User: The target is a rhodanese domain-containing protein from Alexandrium, and the binder is an antibody Fv. Where do they meet?

Target sequence: MVAFQESVKWDDGFEGLFGKEGLVLLDVRNPGEVEEKPHDDSVNVPCKMGDDPSEVMKAAIDDGKIPSDVNAPIIVFCAVGGRSARAVEALRGLGYKQVMNGGGADGVKKAKAAQP

Starting Fv: VH: DVQLQESGPSLVKPSQTLSLTCSVTGDSVTSRFWSWIRKFPGNRLEYMGYVTDKGSTKYNPSLKSRISITRDTSKNQYYLDLNSVTTEDTATYYCANKSGRYWGQGTLVTVSA VL: DIVLTQSPATLSVTPGNSVSLSCRASQSVGEMLHWYQQKSHESPRLLIKFVSDLLSGIPSRFSGSGSGTDFTLSINSVETEDFGMYFCQQKGLFPWTFGGGTKLEIK

Co-folded model of the target and the binder:
């Protein structure tokens, strides 16, 4: 039984992006974390604490994993919100206007299930 | 090493469909996003649209559903169909991957009565 | 559609001198601004992506700067192989659009 992990860092109001057309759920956990605790309907772009988040995000945009449209709504999450905060900062620096830190994968999964 | 090569007619009559083929070597057509771009006389470039690695498409609204981009994974090719052409569709047509790293040589298509 | 205005339309330069090419967007495109070179009888060649990131194999005399709406391509000490057309492209707001180009020619 895998216990619920509480988020330690997130952007208030990230839930407001649910329901927006073209919403991307961006999972920046390592592949082993995704295998252990899957998050369906998300795109995995691993972004470790030692990585340069801007370079990781640019590569993902080039590969088409992240839409290049700066108005694309994106919720970024990881295990508890730390890595995703760094990725959000990088995406905002690239000009994305609707990108928010959803915190931890468990919290995002719960928030998605709570939508109408 | 990825290489792209356009092929198709150099002359198309008004109201007909312009059909072009891009042959891809050095990579699978299913491994990247692939684009069509055209260059009009006078050096104006227009991005026409792309097809994703999953087969979804996105088209420039200026082409008003006249455009179709498809692919054939067994031949490792992707295609442009542009319906109801006019003389204003005369341009050099390029295939390219979405990132713009790899381009074909370009093929001039003239639309003339 | 986002309009990219490139200036000047033509830039005449003596090899060895440095130049700057301007690209101005009608609204913010973030950092989603890329630069291409196109020489006569060739396909476009991607030089710089994301404003300032040189592609592998591009000489270091090329550099890019700017953000949002105002972008610059700089060529330090122009060489004869640099003459040709230069286009900016934005990929921040679909449809993705190109500037009208700057022709770099020998003075």
């Amino acid at each position: 039984m895998v216990a619920f992990q509480e988020s330690v860092k997130w952007d208030d109001g990230f839930e407001g992006l649910f329901g927006k057309e073209g919403l991307v759920l961006l999972d920046v956990r390592n592949p082993g974390e995704v295998e252990e605790k899957p998050h369906d309907d998300s795109v995995n772009v691993p972004c470790k604490m030692g990585d340069d988040p801007s370079e990781v995000m640019k590569a993902a945009i080039d590969d088409g994993k992240i839409p290049s449209d700066v108005n694309a709504p994106i919720i970024v999450f990881c295990a508890v919100g730390g890595r995703s905060a760094r990725a959000v900062e990088a995406l905002r620096g690239l000009g994305y206007k609707q990108v928010m830190n959803g915190g931890g994968a468990d919290g995002v999964k719960k928030a998605k299930a709570a939508q109408p | 090493d990825v290489q792209l090569q356009e092929s198709g007619p150099s002359l198309v009559k008004p109201s007909q469909t312009l059909s072009l083929t891009c042959s891809v070597t050095g990579d699978s057509v299913t491994s990247r996003f692939w684009s069509w771009i055209r260059k009009f006389p006078g050096n104006r470039l227009e991005y026409m649209g792309y097809v994703t690695d999953k087969g979804s498409t996105k088209y420039n609204p200026s082409l008003k559903s006249r455009i179709s981009i498809t692919r054939d994974t067994s031949k490792n090719q992707y295609y442009l169909d542009l319906n109801s052409v006019t003389t204003e569709d005369t341009a050099t047509y390029y295939c390219a991957n979405k990132s713009g790293r790899y381009w074909g040589q370009g093929t001039l298509v003239t639309v003339s009565a | 559609d986002i309009v990219l205005t490139q200036s000047p339309a033509t830039l005449s330069v003596t090899p060895g001198n440095s130049v700057s090419l301007s690209c101005r967007a009608s609204q913010s495109v973030g950092e989603m601004l890329h630069w291409y070179q196109q020489k006569s009888h060739e396909s476009p060649r991607l030089l710089i992506k994301f404003v300032s990131d040189l592609l592998s194999g591009i000489p270091s005399r090329f550099s890019g700067s700017g953000s949002g709406t105002d972008f610059t391509l700089s060529i330090n000490s122009v060489e004869t192989e640099d003459f040709g057309m230069y286009f900016c492209q934005q990929k921040g707001l679909f449809p993705w659009t190109f500037g009208g180009g700057t022709k770099l020619e020998i003075k």

Expert: The modelled site combines the target's helical residues E55, K58, I61, D62, D63, G93 and L94 with its loop residues G64, S68, D69, V70, G95, Y96 and K97. Binder residues are marked VH or VL and numbered sequentially along each chain, without an antibody numbering scheme. All structures and binding effects described here are computed rather than measured.

User: Each step starts from the best design so far, the incumbent. What does VL F50D do?

Expert: VL F50, in CDR-L2, rests against target K58, I61 and D62. Aspartate is predicted to weaken binding greatly, so the starting design stays. No reliable pose emerges, but the likely costs are lost ring packing and a negative charge beside target D62.

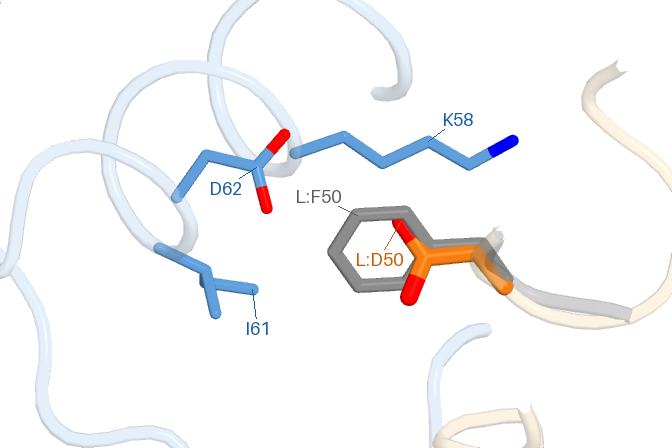
VL F50D is overlaid on the earlier design's pose, with the old side chain gray, the new one orange and target K58, I61 and D62 blue. Only one of the repeated predictions is pictured each time, with dashes for its possible hydrogen bonds; only those that persist from model to model count as bonds in the text.

User: What about VL G30T?

Expert: This CDR-L1 glycine only grazes target L94 and G95. The variant ranks far lower and is dropped. Its placement is uncertain; threonine may crowd the site or disfavor a backbone shape that glycine allows.

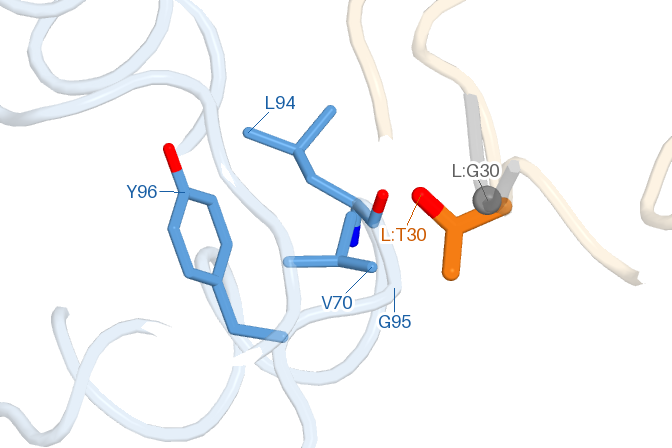
VL G30T is overlaid on the earlier design's pose beside target V70, L94, G95 and Y96.

User: And its neighbor, with VL E31K?

Expert: VL E31 lies against target L94, and their backbones share a hydrogen bond. Predicted affinity increases, making this the incumbent. Lysine keeps the same contacts, so they do not explain the gain. A positive charge may better suit a site with several acidic residues.

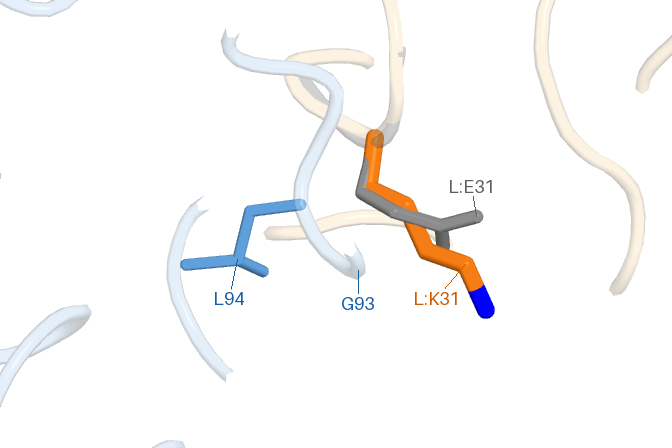
VL E31K is shown with target G93 and L94.

User: How does VL F50L fare?

Expert: The phenylalanine covers target K58, I61 and D62. With leucine, predicted binding is sharply reduced, and the incumbent stands. The complex cannot be modelled with confidence. Since leucine is also nonpolar, the result suggests that the ring's size or flatness matters.

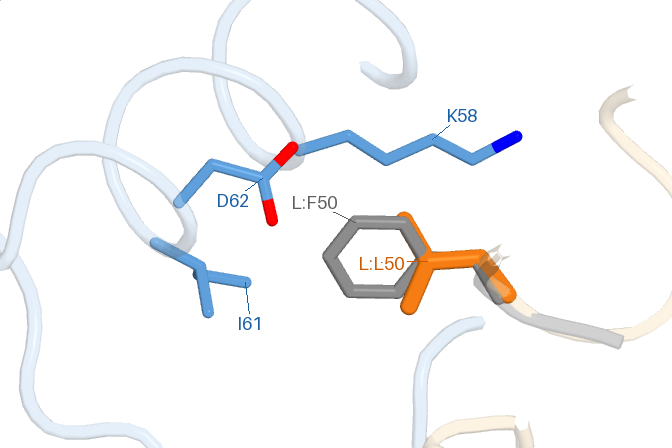
VL F50L is shown with target K58, I61 and D62.

User: What happens with VL K91R?

Expert: VL K91, in CDR-L3, hydrogen-bonds to target S68 through its own backbone. Predicted binding is essentially unchanged, and lysine is kept. Arginine preserves that bond, plausibly because it does not involve the side chain. VL L93 loses its packing against target V70, with no evident net cost.

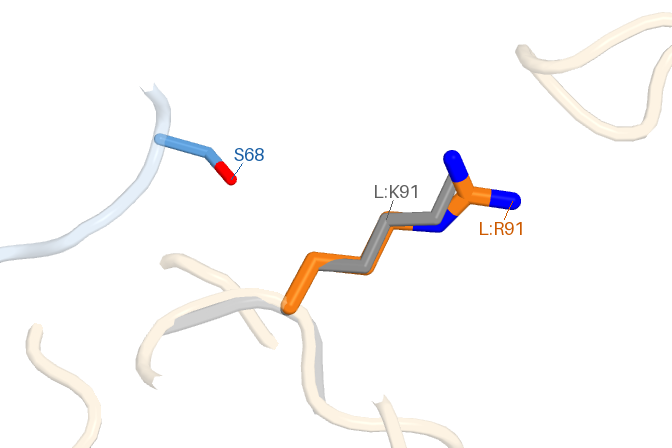
VL K91R is shown with target S68.

User: What does VL K31L do?

Expert: The incumbent's lysine has the backbone hydrogen bond and packing with target L94. Leucine ranks lower, so lysine stays. Both interactions survive, leaving the drop unexplained by contacts. Lysine's advantage over both glutamate and leucine would fit a longer-range benefit from positive charge.

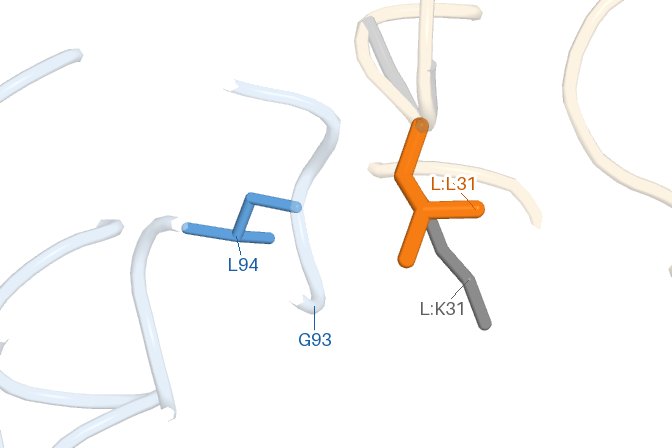
VL K31L is shown with target G93 and L94.

User: Suppose VL F50D and VL G92A come together?

Expert: VL F50 contacts target K58, I61 and D62, while VL G92 in CDR-L3 forms a backbone-to-backbone hydrogen bond with target V70. Predicted affinity decreases steeply, and neither change is kept. There is no dependable pose. The aspartate is already very costly alone, so the alanine's effect cannot be judged.

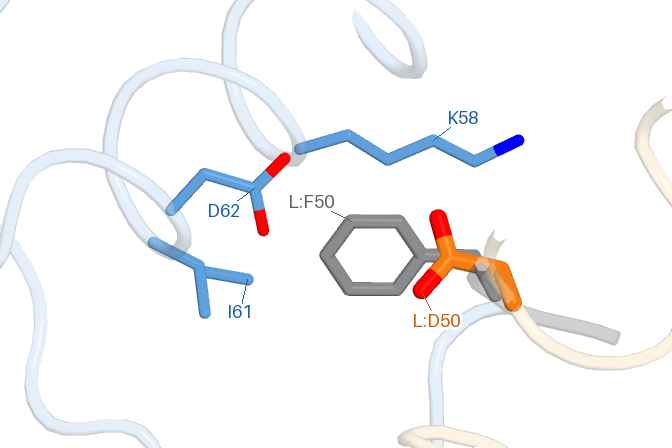
VL F50D is shown with target K58, I61 and D62.

User: And VL F50L with VL G92Q?

Expert: These replace the same ring on the target helix and the same glycine bonded to target V70. The pair ranks far below the incumbent and is discarded. Its binding geometry is unresolved. Leucine could account for the loss by itself, so this says little about glutamine.

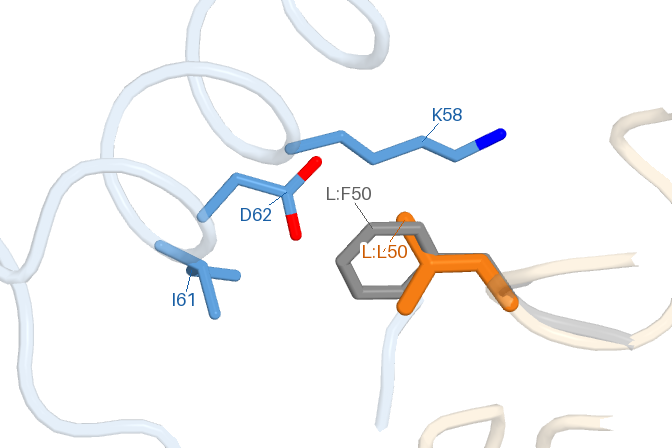
VL F50L is overlaid on the earlier design's pose beside target K58, I61 and D62.

User: How about VL D53Y?

Expert: VL D53, in CDR-L2, forms a salt bridge with target K58 but also sits near the like-charged target E55. Tyrosine is predicted to weaken binding greatly, and aspartate stays. The new ring merely brushes E55, and the bridge is gone. That attraction probably outweighs any repulsion the change relieves.

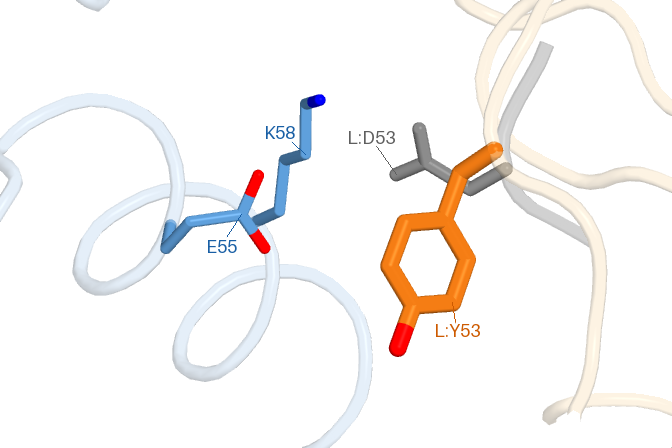
VL D53Y is shown with target E55 and K58.

User: What comes of VL F50S?

Expert: The existing ring lies across target K58, I61 and D62. Predicted binding is heavily reduced, leaving the incumbent in place. No trustworthy pose is available, though small, polar serine presumably leaves this helix surface uncovered.

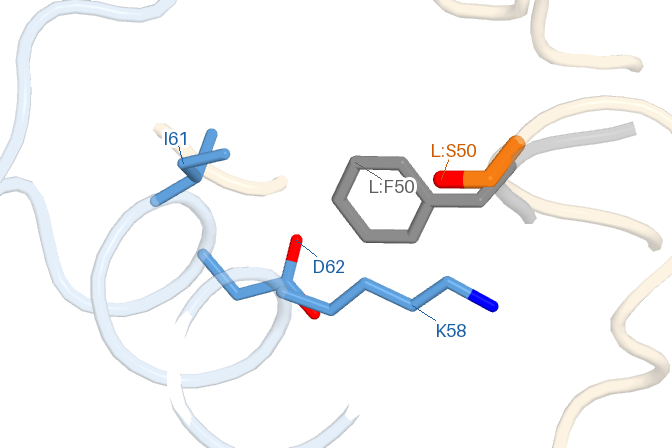
VL F50S is shown with target K58, I61 and D62.

User: And VL F50I?

Expert: This again replaces the ring contacting target K58, I61 and D62. The variant ranks far lower and is set aside. It has no well-defined placement. As with leucine, a branched aliphatic chain seems unable to stand in for a broad aromatic face.

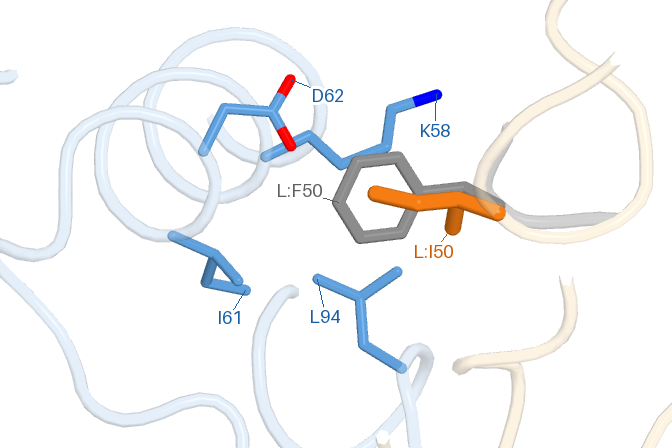
VL F50I is shown with target K58, I61, D62 and L94.

User: What about VL K49N together with VL L93G?

Expert: VL K49, a framework residue, forms a salt bridge with target D62, and VL L93 in CDR-L3 leans on target V70. The pair is predicted to strengthen binding, and both changes enter the incumbent.

Asparagine hydrogen-bonds to D62, while VH R101 in CDR-H3 gains a salt bridge to that same target residue. The glycine has no stable target contact, and VL M32 also loses touch with target V70. The new arrangement around D62 may outweigh the lost packing, or glycine may relax its loop. Neither change is tested alone, so neither can take the credit.

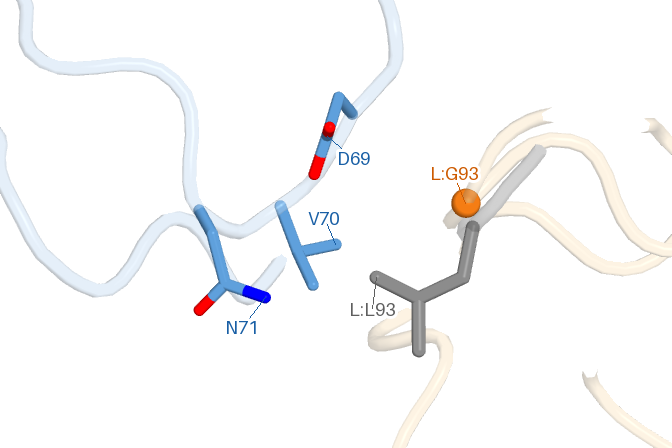
VL L93G is shown with target D69, V70 and N71.

User: How does VL F50L fare in this background?

Expert: The phenylalanine still sits against target K58, I61 and D62. Predicted affinity decreases sharply, so it is retained. Leucine again gives no reliable pose, suggesting that the rearrangement next door does not lessen the need for the ring.

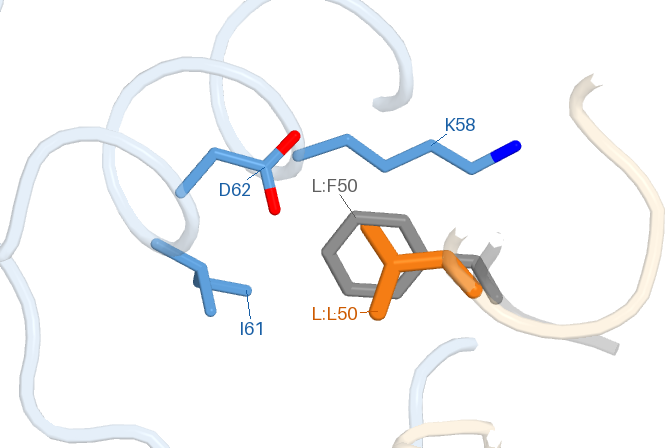
VL F50L is shown with target K58, I61 and D62.

User: What does VL G93R do?

Expert: VL G93 makes no lasting contact with the target. With arginine, predicted binding is reduced, and glycine stays. The arginine only skims target N71, while VL M32 regains its packing on target V70. These contacts do not explain the loss. Perhaps the loop favors glycine's flexibility, or a long side chain gains too little here to repay its confinement.

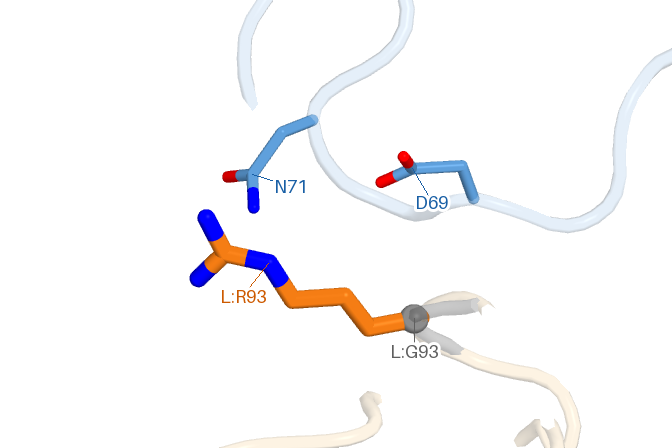
VL G93R is shown with target D69 and N71.

User: What happens with VL M32L?

Expert: In the incumbent, this CDR-L1 methionine rests on target Y96. Predicted binding is improved, and the change is carried forward. Leucine nestles against target S68, V70 and Y96. VH K98 gains a hydrogen bond to S68, and VL W96 both packs against S68 and hydrogen-bonds to its backbone, while VL K91 loses its backbone bond to it. The shorter, branched side chain probably fits this patch more closely and lets its neighbors settle around the target loop.

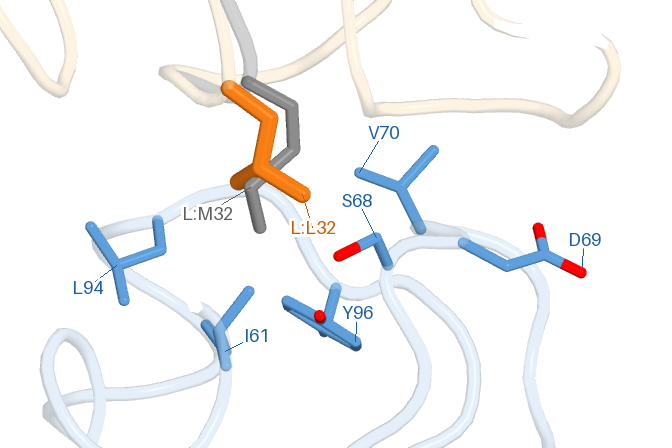
VL M32L is shown with target I61, S68, D69, V70, L94 and Y96.

User: And VL N49F?

Expert: VL N49 donates a hydrogen bond to target D62. Phenylalanine ranks lower, so asparagine stays. The ring makes only glancing contact with D62. The likely cost is the missing polar partner, which both asparagine and lysine can offer a carboxylate.

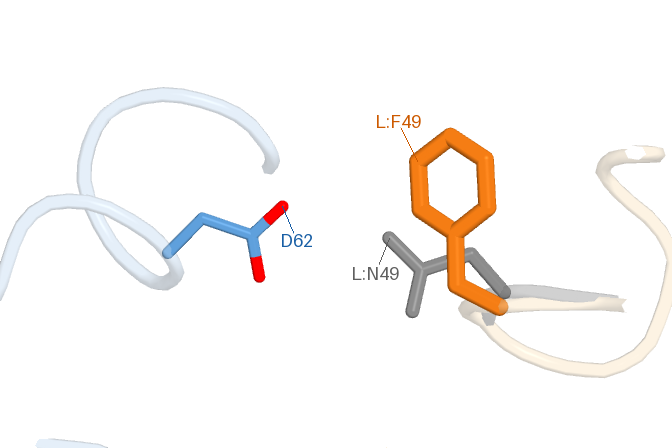
VL N49F is shown with target D62.

User: Which design is best overall?

Expert: It is the incumbent carrying VL E31K, M32L, K49N and L93G, with VH unchanged. It ranks far higher than the starting design, and its interface is predicted with confidence.

Final Fv: VH: DVQLQESGPSLVKPSQTLSLTCSVTGDSVTSRFWSWIRKFPGNRLEYMGYVTDKGSTKYNPSLKSRISITRDTSKNQYYLDLNSVTTEDTATYYCANKSGRYWGQGTLVTVSA VL: DIVLTQSPATLSVTPGNSVSLSCRASQSVGKLLHWYQQKSHESPRLLINFVSDLLSGIPSRFSGSGSGTDFTLSINSVETEDFGMYFCQQKGGFPWTFGGGTKLEIK

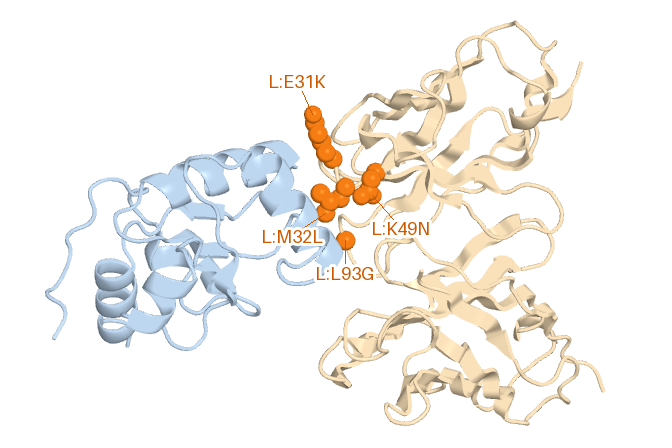
The whole final complex shows the target in pale blue and the binder in pale orange, with side chains that differ from the start as orange spheres.

User: What does this target want from a binder?

Expert: Along the target helix bearing K58, I61 and D62, the predictions favor phenylalanine at VL 50 and an aspartate at VL 53 that pairs with K58. They also favor polar partners around D62, supplied by VL N49 and VH R101. In the final model, VH K98 hydrogen-bonds to the backbones of target I61 and D62 and to S68, VH S99 rests on D62, and VH F33 covers target G64, although no step tests these VH positions.

Over target S68, V70 and Y96, they favor a compact nonpolar leucine at VL 32, with VL W96 also engaging S68. Backbone hydrogen bonds join VL 31 to target L94 and VL G92 to target V70. Lysine is the best residue tried at VL 31. Glycine is preferred to threonine at VL 30 and to arginine at VL 93, but its advantage over leucine at VL 93 is not isolated from VL K49N.

The predictions argue most strongly against aliphatic, small polar or acidic replacements for VL F50, threonine at VL 30, and trading the VL D53 salt bridge for tyrosine. They also disfavor leucine at VL 31 and phenylalanine at VL 49, so nonpolar side chains appear to help only where their shape fits the target surface.